# Reading an antibody interface on an archaeal YhbY protein

The starting design was an antibody Fv that sat with its VH loops against a target strand and nearby loops, while acidic VL loops faced lysines and arginines. The target was an archaeal YhbY family RNA-binding protein. All structures and outcomes here came from computer prediction and may differ from real binding.

Target: MENLRKRLNTSKPSVRIGKAGTDNIIEEIKRQLEDNGLIKIRVLKAARSERSTGEIAKEVADATNSEIIQIVGNSFGLLRRRRSLHTR

Starting design: VH: EVQLVESGGGLVKPGGSLKLSCAASGFTFSKYAMSWVRQTPEKRLEWVAMIGSRSGTTYYPDSVKGRFTISRDNAKNTLYLQMSSLRSEDTAMYYCARIYFGLILDYWGQGTLVTVSA VL: DIQMTQSPASQSASLGESVTITCLASQTIDEELAWYQQKPGKSPQLLIYAADNLQDGVPSRFSGSGSGTKFSFKISSLQAEDFVSYYCQQADDDPLTFGGGTKLEIK

Predicted starting complex, target first:
């Protein structure tokens, strides 16, 4: 957990969420999670007028079946959930 | 390949109306937010409208709010801009653009010219 | 609204030289800045997003840098096709706003 937070703190965002919401990026986030396991997402000023970064992060994590590692300022980190036989 | 082709531009008098269309191909149109951007005769670029991918939620700058309406038909892969109460300062080349990650305009059409003159 | 001040408005240079174009934002936009190229009679084309990420297919002689309020765009080893117009765009908040443009001319 601490090592994951350190990696997120020093990494650049690989995905941005804008005014139109999250619909056109969910497949890209899933792809990056499969490839990298851990990604950082930036929520733009325009996206935060009606919903908080935390609300957006929850919606995205649910839609991608991933875990929120941290929410810092206008960014959040997602961790790929490891597939297991019990989650079929 | 991604293609965006605008149409519907022309000459119109002040106070008139026009409806622009943008035919999209080469990508899953319904998954992308879309925008209209215009370029004035002075070559200044101005954003004029944005629409979300599935909700149809729309956004406008104050300069066109109440006069312009962006819409989309995802079944026809077509973006629209209904312009009314046109003014001479609306004279511009109007571009259709795809929004990629946030507010980045990664593909632009070739534009359609709107001239507003008495 | 976030105002983008782009400079210079025009710039002369020779083949093989390097040039730098600057954009200043009226408030912080972190790294959310794009650079576009526009050839005469054509629409803008995305070159750089998030200040320093090259779009696929863009030659490596193009680069960007900066964060906060000050951003730079550099073309190294200028080619004949590079003598066209360039625009920055802040991509952080609505309304989306563009710099006034820079026309690059061959000496």

Numbering is sequential along each chain. Binder residues are marked VH or VL, and unmarked residues belong to the target.

At the start, VH CDR-H3 lay along V15 and R16, with VH K31 and VH R54 paired to E27 and D23. VL carboxylates formed salt bridges with K12, R16, K19, R42 and K45. Each mutant was built from, and compared with, the best design so far.

## 1. VH F101→Q/VH L103→D

In CDR-H3, VH F101 packed against V15, I25 and E28, and VH L103 against L44. The mutant looked like a better binder in the prediction, and both changes were kept.

VH Q101 still touched V15 and hydrogen-bonded to the R16 backbone. VH D103 lay against G18 and K19, bonding to the K19 backbone. Polar groups able to engage exposed main chain apparently suited this surface, though neither change was tested alone.

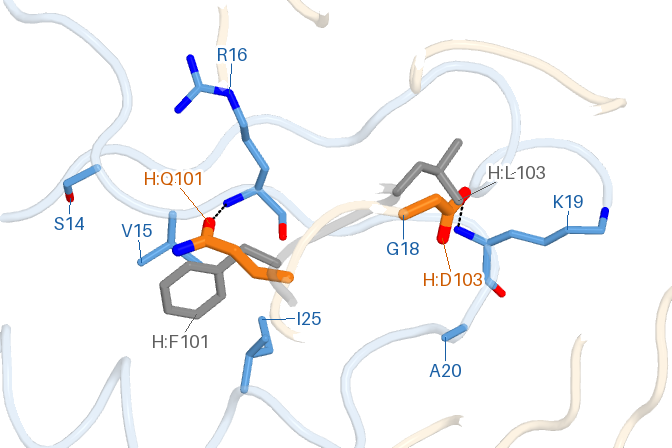
VH F101→Q/VH L103→D near target V15, R16, G18 and K19, with old side chains gray, new ones orange and target residues blue. The close-ups each come from a single predicted structure, whose polar contacts are dashed; the text goes by what most predictions agree on, which may be fewer bonds.

## 2. VH Y100→T/VH G102→L

These CDR-H3 residues bonded through their backbones, VH Y100 to N24 and VH G102 to R16. Introducing the pair brought a steep decline in predicted binding.

The model could not place the mutant reliably, leaving no contacts to interpret. Glycine allows main chains to approach closely, and leucine may have prevented that.

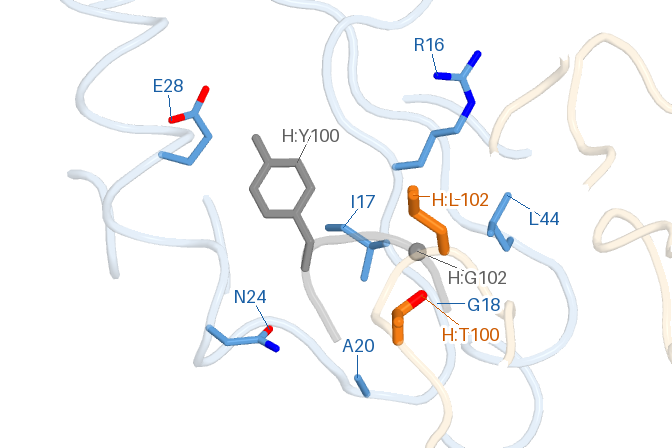
VH Y100→T/VH G102→L with target R16, G18 and N24.

## 3. VH R54→Y/VH G102→L

VH R54, in CDR-H2, formed a salt bridge with D23, and VH G102 paired with the R16 backbone. With these changes, the modelled hold on the target loosened greatly.

Again no trustworthy pose emerged. The leucine shared with the previous mutant was the natural suspect, although removing the arginine's charge could have contributed.

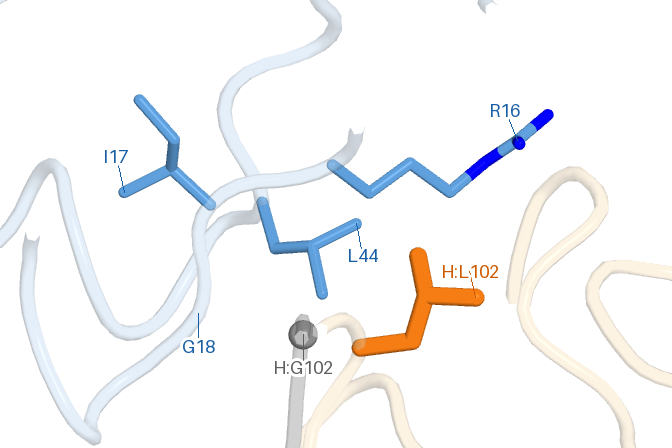
VH G102→L beside target R16, I17 and G18.

## 4. VH Y59→I/VL D52→Q

VH Y59 lay against K19 and bonded to its backbone, while VL D52, in CDR-L2, paired with K12. Predicted affinity afterwards was essentially unchanged, and the changes were not kept.

VH I59 touched K19 and A20, but VL Q52 hardly reached K12. VH D103 lost its K19 bond, while VH K31 and VH S53 gained backbone bonds along G21 to D23. Gains and losses may have cancelled.

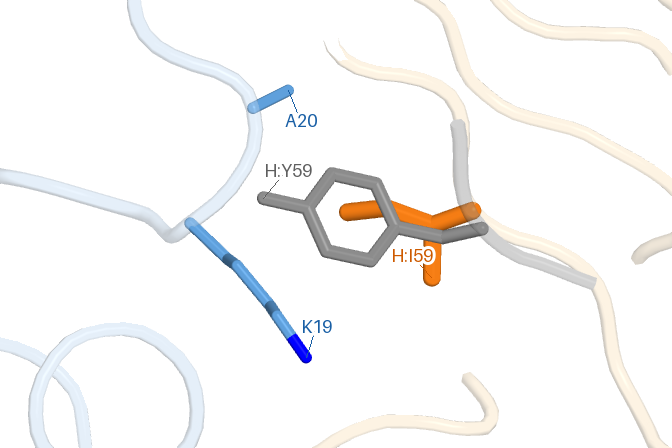
VH Y59→I beside target K19 and A20.

## 5. VH Q101→Y/VL D92→I

VH Q101 touched V15 and bonded to the R16 backbone. VL D92, in CDR-L3, bonded to the main chain of K45 and A46. The model suggested that this mutant bound far less strongly.

VH Y101 packed against V15, R16 and I25 without the hydrogen bond, and VL I92 kept only the A46 bond. Added nonpolar surface seemingly could not replace those polar links.

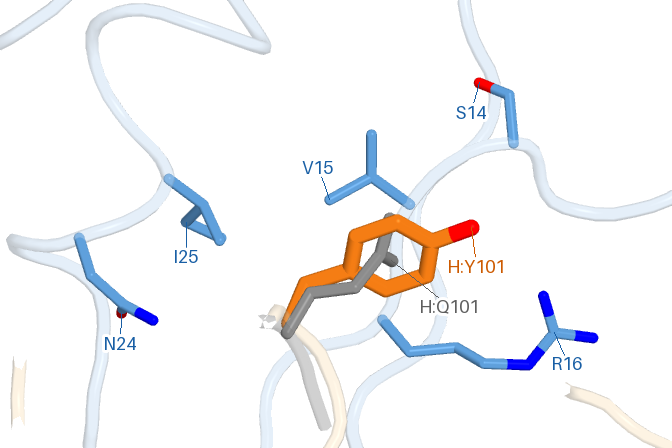
VH Q101→Y near target V15, R16 and I25.

## 6. VH G52→L/VL D94→S

VH G52, in CDR-H2, had no stable contact, whereas VL D94, in CDR-L3, formed a salt bridge with K19. This mutant looked like a better binder in the model and became the best design so far.

VH L52 packed against A20, as VH I99 now did too, while VL S94 merely grazed A46. Covering the small, nonpolar A20 plausibly outweighed the lost salt bridge, though the two effects were not separated.

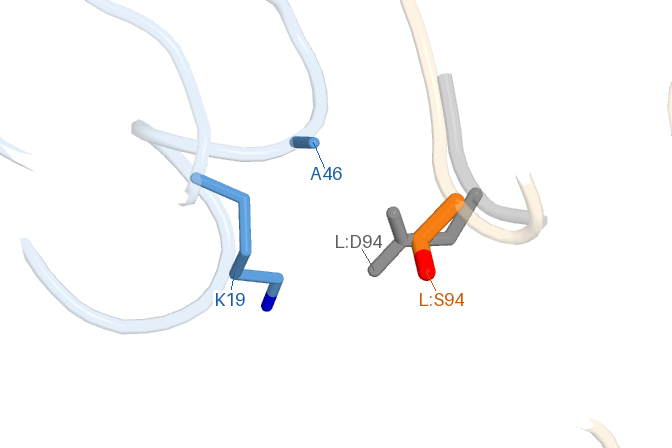
VL D94→S with target K19 and A46.

## 7. VH G102→A/VL D93→A

VH G102 made its backbone bond to R16, and VL D93 rested against K45. Introducing two alanines gave a decline in predicted binding.

VH A102 kept the bond and added contact with R16, while VL A93 left K45 and only brushed A46. Even a methyl may have crowded VH position 102, but losing an acid beside K45 was another possible cause.

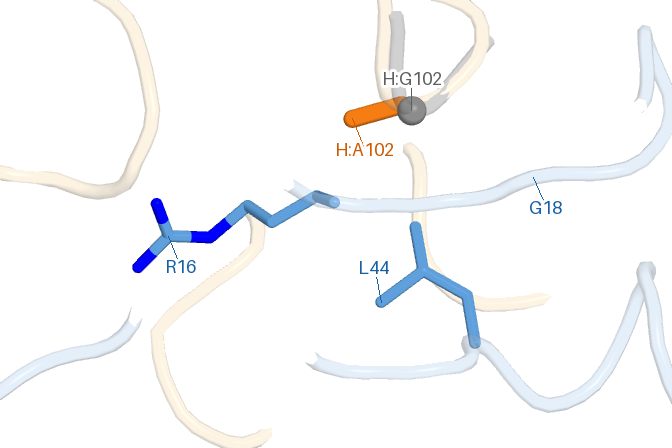
VH G102→A near target R16, G18 and L44.

## 8. VH D103→P/VL A91→S

VH D103 touched G18 and K19 and bonded to the backbone of K19 and A20. VL A91, in CDR-L3, scarcely met L44. With this pair, the computed hold loosened sharply.

VH P103 made no lasting contact, and VH G102 lost its R16 bond, while VL S91 remained marginal. Proline lacks a carboxylate and restricts the main chain, so it probably disrupted both anchors.

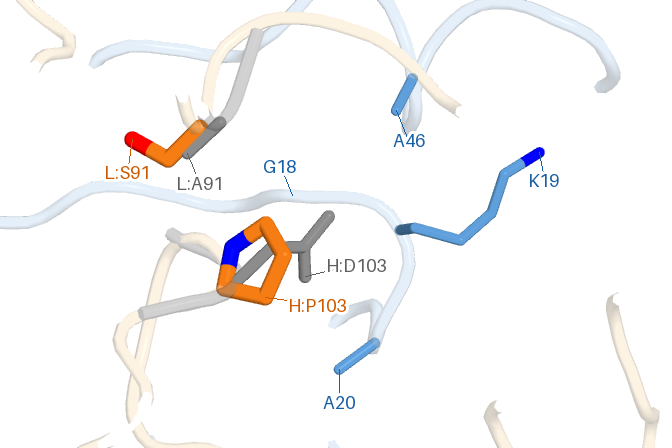
VH D103→P/VL A91→S near target G18, K19, A20 and A46.

## 9. VL E32→D/VL D92→R

VL E32, in CDR-L1, touched L44 and formed a salt bridge with R16. VL D92 bonded to the backbone of K45 and A46. Expected affinity stayed about the same, so neither change was retained.

The shorter VL D32 paired with R42 instead. VL R92 put positive charge near K45 and R48, yet packed against K45 and kept the A46 bond. Those contacts may have offset the repulsion.

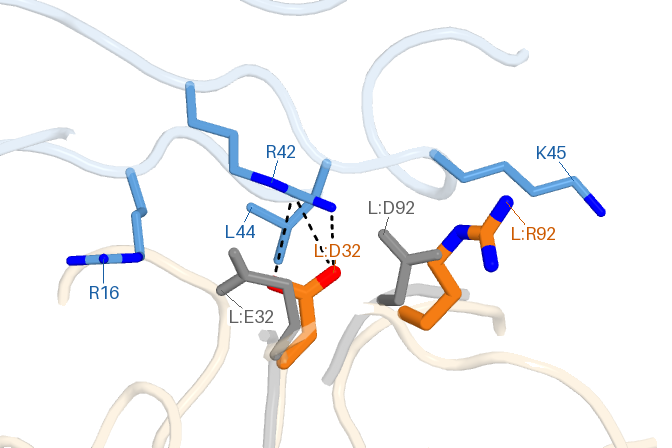
VL E32→D/VL D92→R among target R16, R42, L44 and K45.

## 10. VH L52→Y/VH R54→L

VH L52 covered A20, and VH R54 lay against D23 in a salt bridge. This mutant was predicted to bind much less strongly.

VH Y52 still touched A20, and VH L54 touched D23 and bonded to it through the backbone. Leaving D23 without its positive partner was a likely cost, although the bulkier tyrosine could have shared the blame.

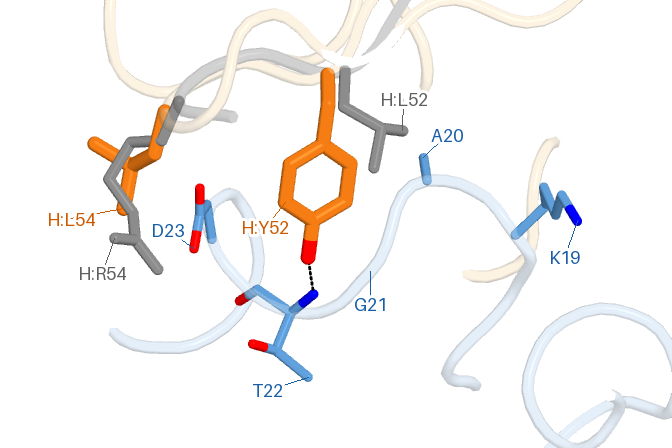
VH L52→Y/VH R54→L along target A20, G21 and D23.

## 11. VH Y32→R/VH D103→S

VH Y32, in CDR-H1, packed against N24, while VH D103 gripped the G18 to A20 loop. The modelled mutant looked like a far worse binder.

VH R32 still met N24, but VH S103 only skimmed K19. VH A33 and VH M50 left A20, and VH R54 lost its salt bridge. Serine, short and uncharged, seemed unable to hold the loop as aspartate had.

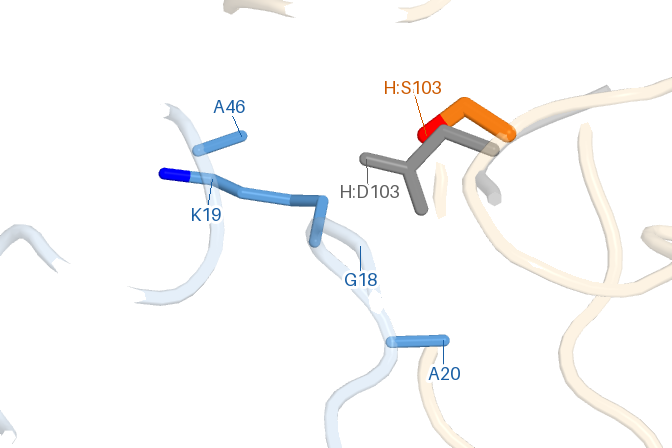
VH D103→S beside target G18, K19 and A20.

## 12. VH D103→K/VL D93→K

VH D103 bonded to the backbone of K19 and A20, and VL D93 touched K45. Introducing both lysines produced a large drop in predicted binding.

No dependable pose was found. Each change reversed a charge next to a target lysine, making repulsion a reasonable, unconfirmed explanation.

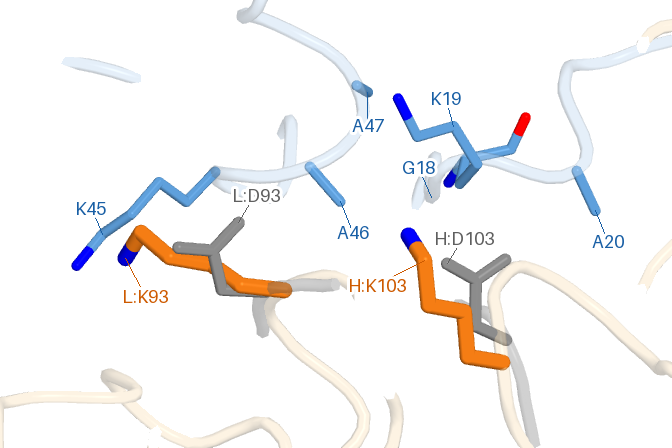
VH D103→K/VL D93→K laid onto the earlier design's pose, near target K19, A20 and K45.

## 13. VH Y32→T/VH G102→W

VH Y32 rested on N24, and VH G102 paired with the R16 backbone. With these changes, the predicted hold became much looser.

VH T32 nearly lost N24. VH W102 packed against V15 and R16, but both its backbone bond and that of VH Q101 to R16 disappeared. The large ring probably displaced CDR-H3, consistent with the other replacements of this glycine.

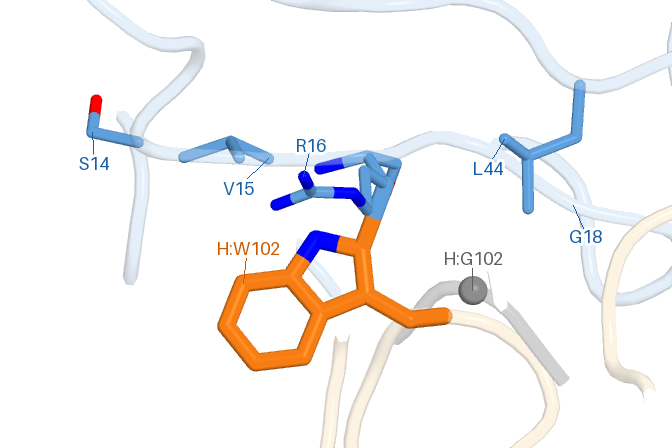
VH G102→W beside target V15, R16 and L44.

## 14. VH Y59→W/VL E32→Y

VH Y59 packed against K19, while VL E32 touched L44 and paired with R16. Computed affinity afterwards was greatly reduced.

VH W59 stayed on K19. VL Y32 touched R16, R42 and L44 but could form no salt bridge, and VL E31 lost its bridge to R42. Since aspartate had been tolerated at VL position 32, the missing charge seemed important, though the tryptophan remained a possible cause.

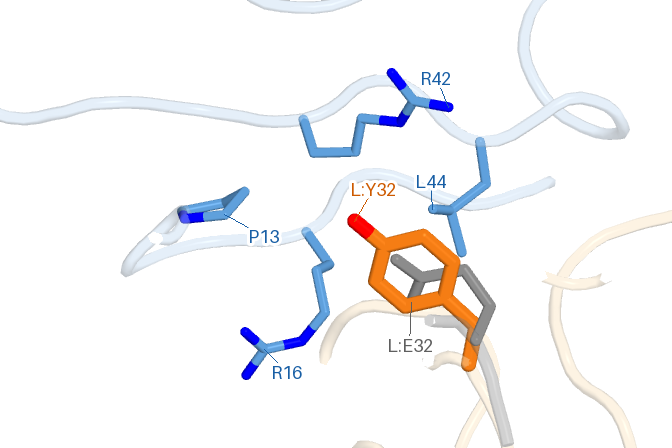
VL E32→Y among target R16, R42 and L44.

## 15. VH S53→A/VL D92→E

VH S53, in CDR-H2, hydrogen-bonded to D23, and VL D92 bonded to the backbone of K45 and A46. The model indicated that this mutant bound more strongly, and both changes were carried forward.

VH A53 packed against D23. VL E92 kept the backbone pairing, lay against K45 and formed a salt bridge with R42, while VL E31 lost its own. Glutamate's extra reach may have helped, but the alanine's share was unknown.

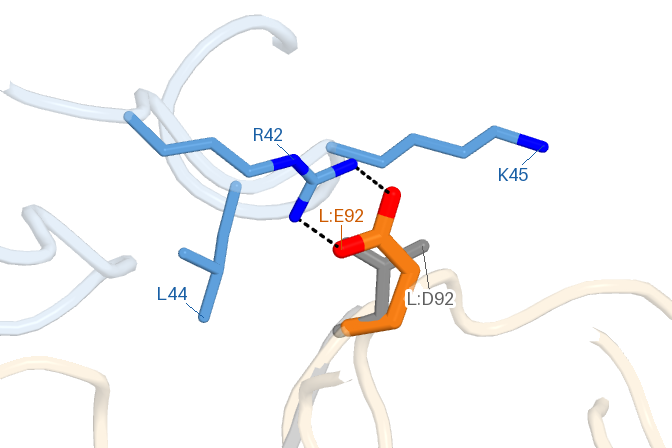
VL D92→E near target R42, L44 and K45.

## 16. VH D103→I/VL D93→T

VH D103 anchored the backbone of K19 and A20, and VL D93 now formed a salt bridge with K45. In the prediction, this mutant looked like a much poorer binder.

VH I103 and VL T93 merely packed against K19 and K45, respectively, while VH M50 and VH I99 left A20. Similar-sized neutral side chains apparently could not substitute for the carboxylates.

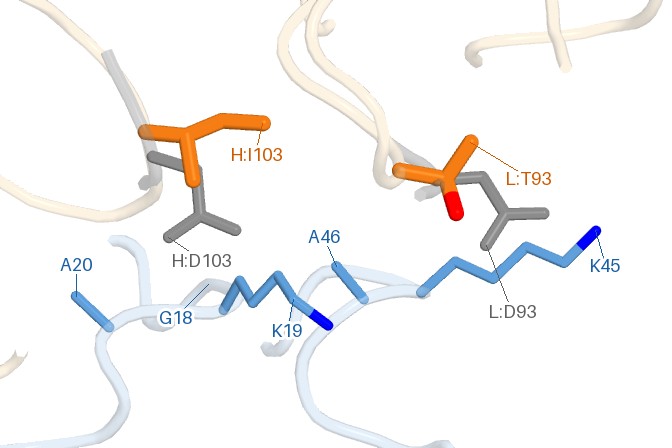
VH D103→I/VL D93→T near target K19, A20 and K45.

## What the predictions favored

The best design was mutant 15, carrying VH G52→L/S53→A/F101→Q/L103→D and VL D92→E/D94→S. It had a confidently modelled interface and was predicted to bind far better than the start.

Final design: VH: EVQLVESGGGLVKPGGSLKLSCAASGFTFSKYAMSWVRQTPEKRLEWVAMILARSGTTYYPDSVKGRFTISRDNAKNTLYLQMSSLRSEDTAMYYCARIYQGDILDYWGQGTLVTVSA VL: DIQMTQSPASQSASLGESVTITCLASQTIDEELAWYQQKPGKSPQLLIYAADNLQDGVPSRFSGSGSGTKFSFKISSLQAEDFVSYYCQQAEDSPLTFGGGTKLEIK

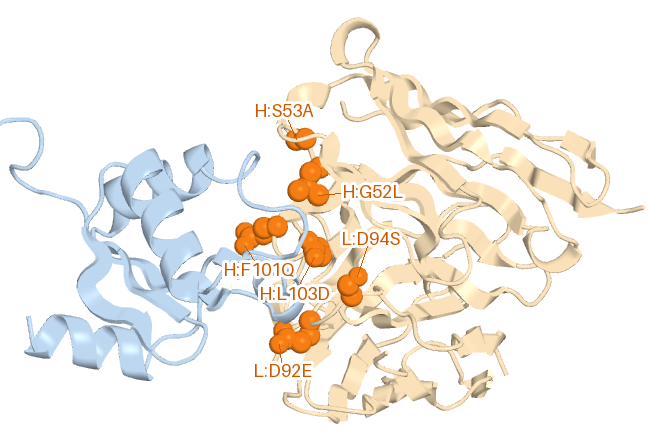
The whole final complex, with the target pale blue, the binder pale orange and side chains that differ from the start as orange spheres.

Because changes came in pairs, individual preferences remained inferences. The predictions most consistently favored a CDR-H3 that engaged the target's main chain: glutamine at VH 101 and glycine at VH 102 against R16, and aspartate at VH 103 against K19 and A20. Nearby, they favored nonpolar cover for A20, including leucine at VH 52, and arginine at VH 54 opposite D23.

Across R16, R42 and K45, they favored acids at VL 32, 92 and 93, with glutamate at VL 92, although arginine there was tolerated in one pairing. The outlying salt bridges from VL 52 and VL 94 appeared dispensable. The predictions argued against enlarging VH G102, replacing VH D103, and trading central hydrogen bonds or salt bridges for nonpolar bulk.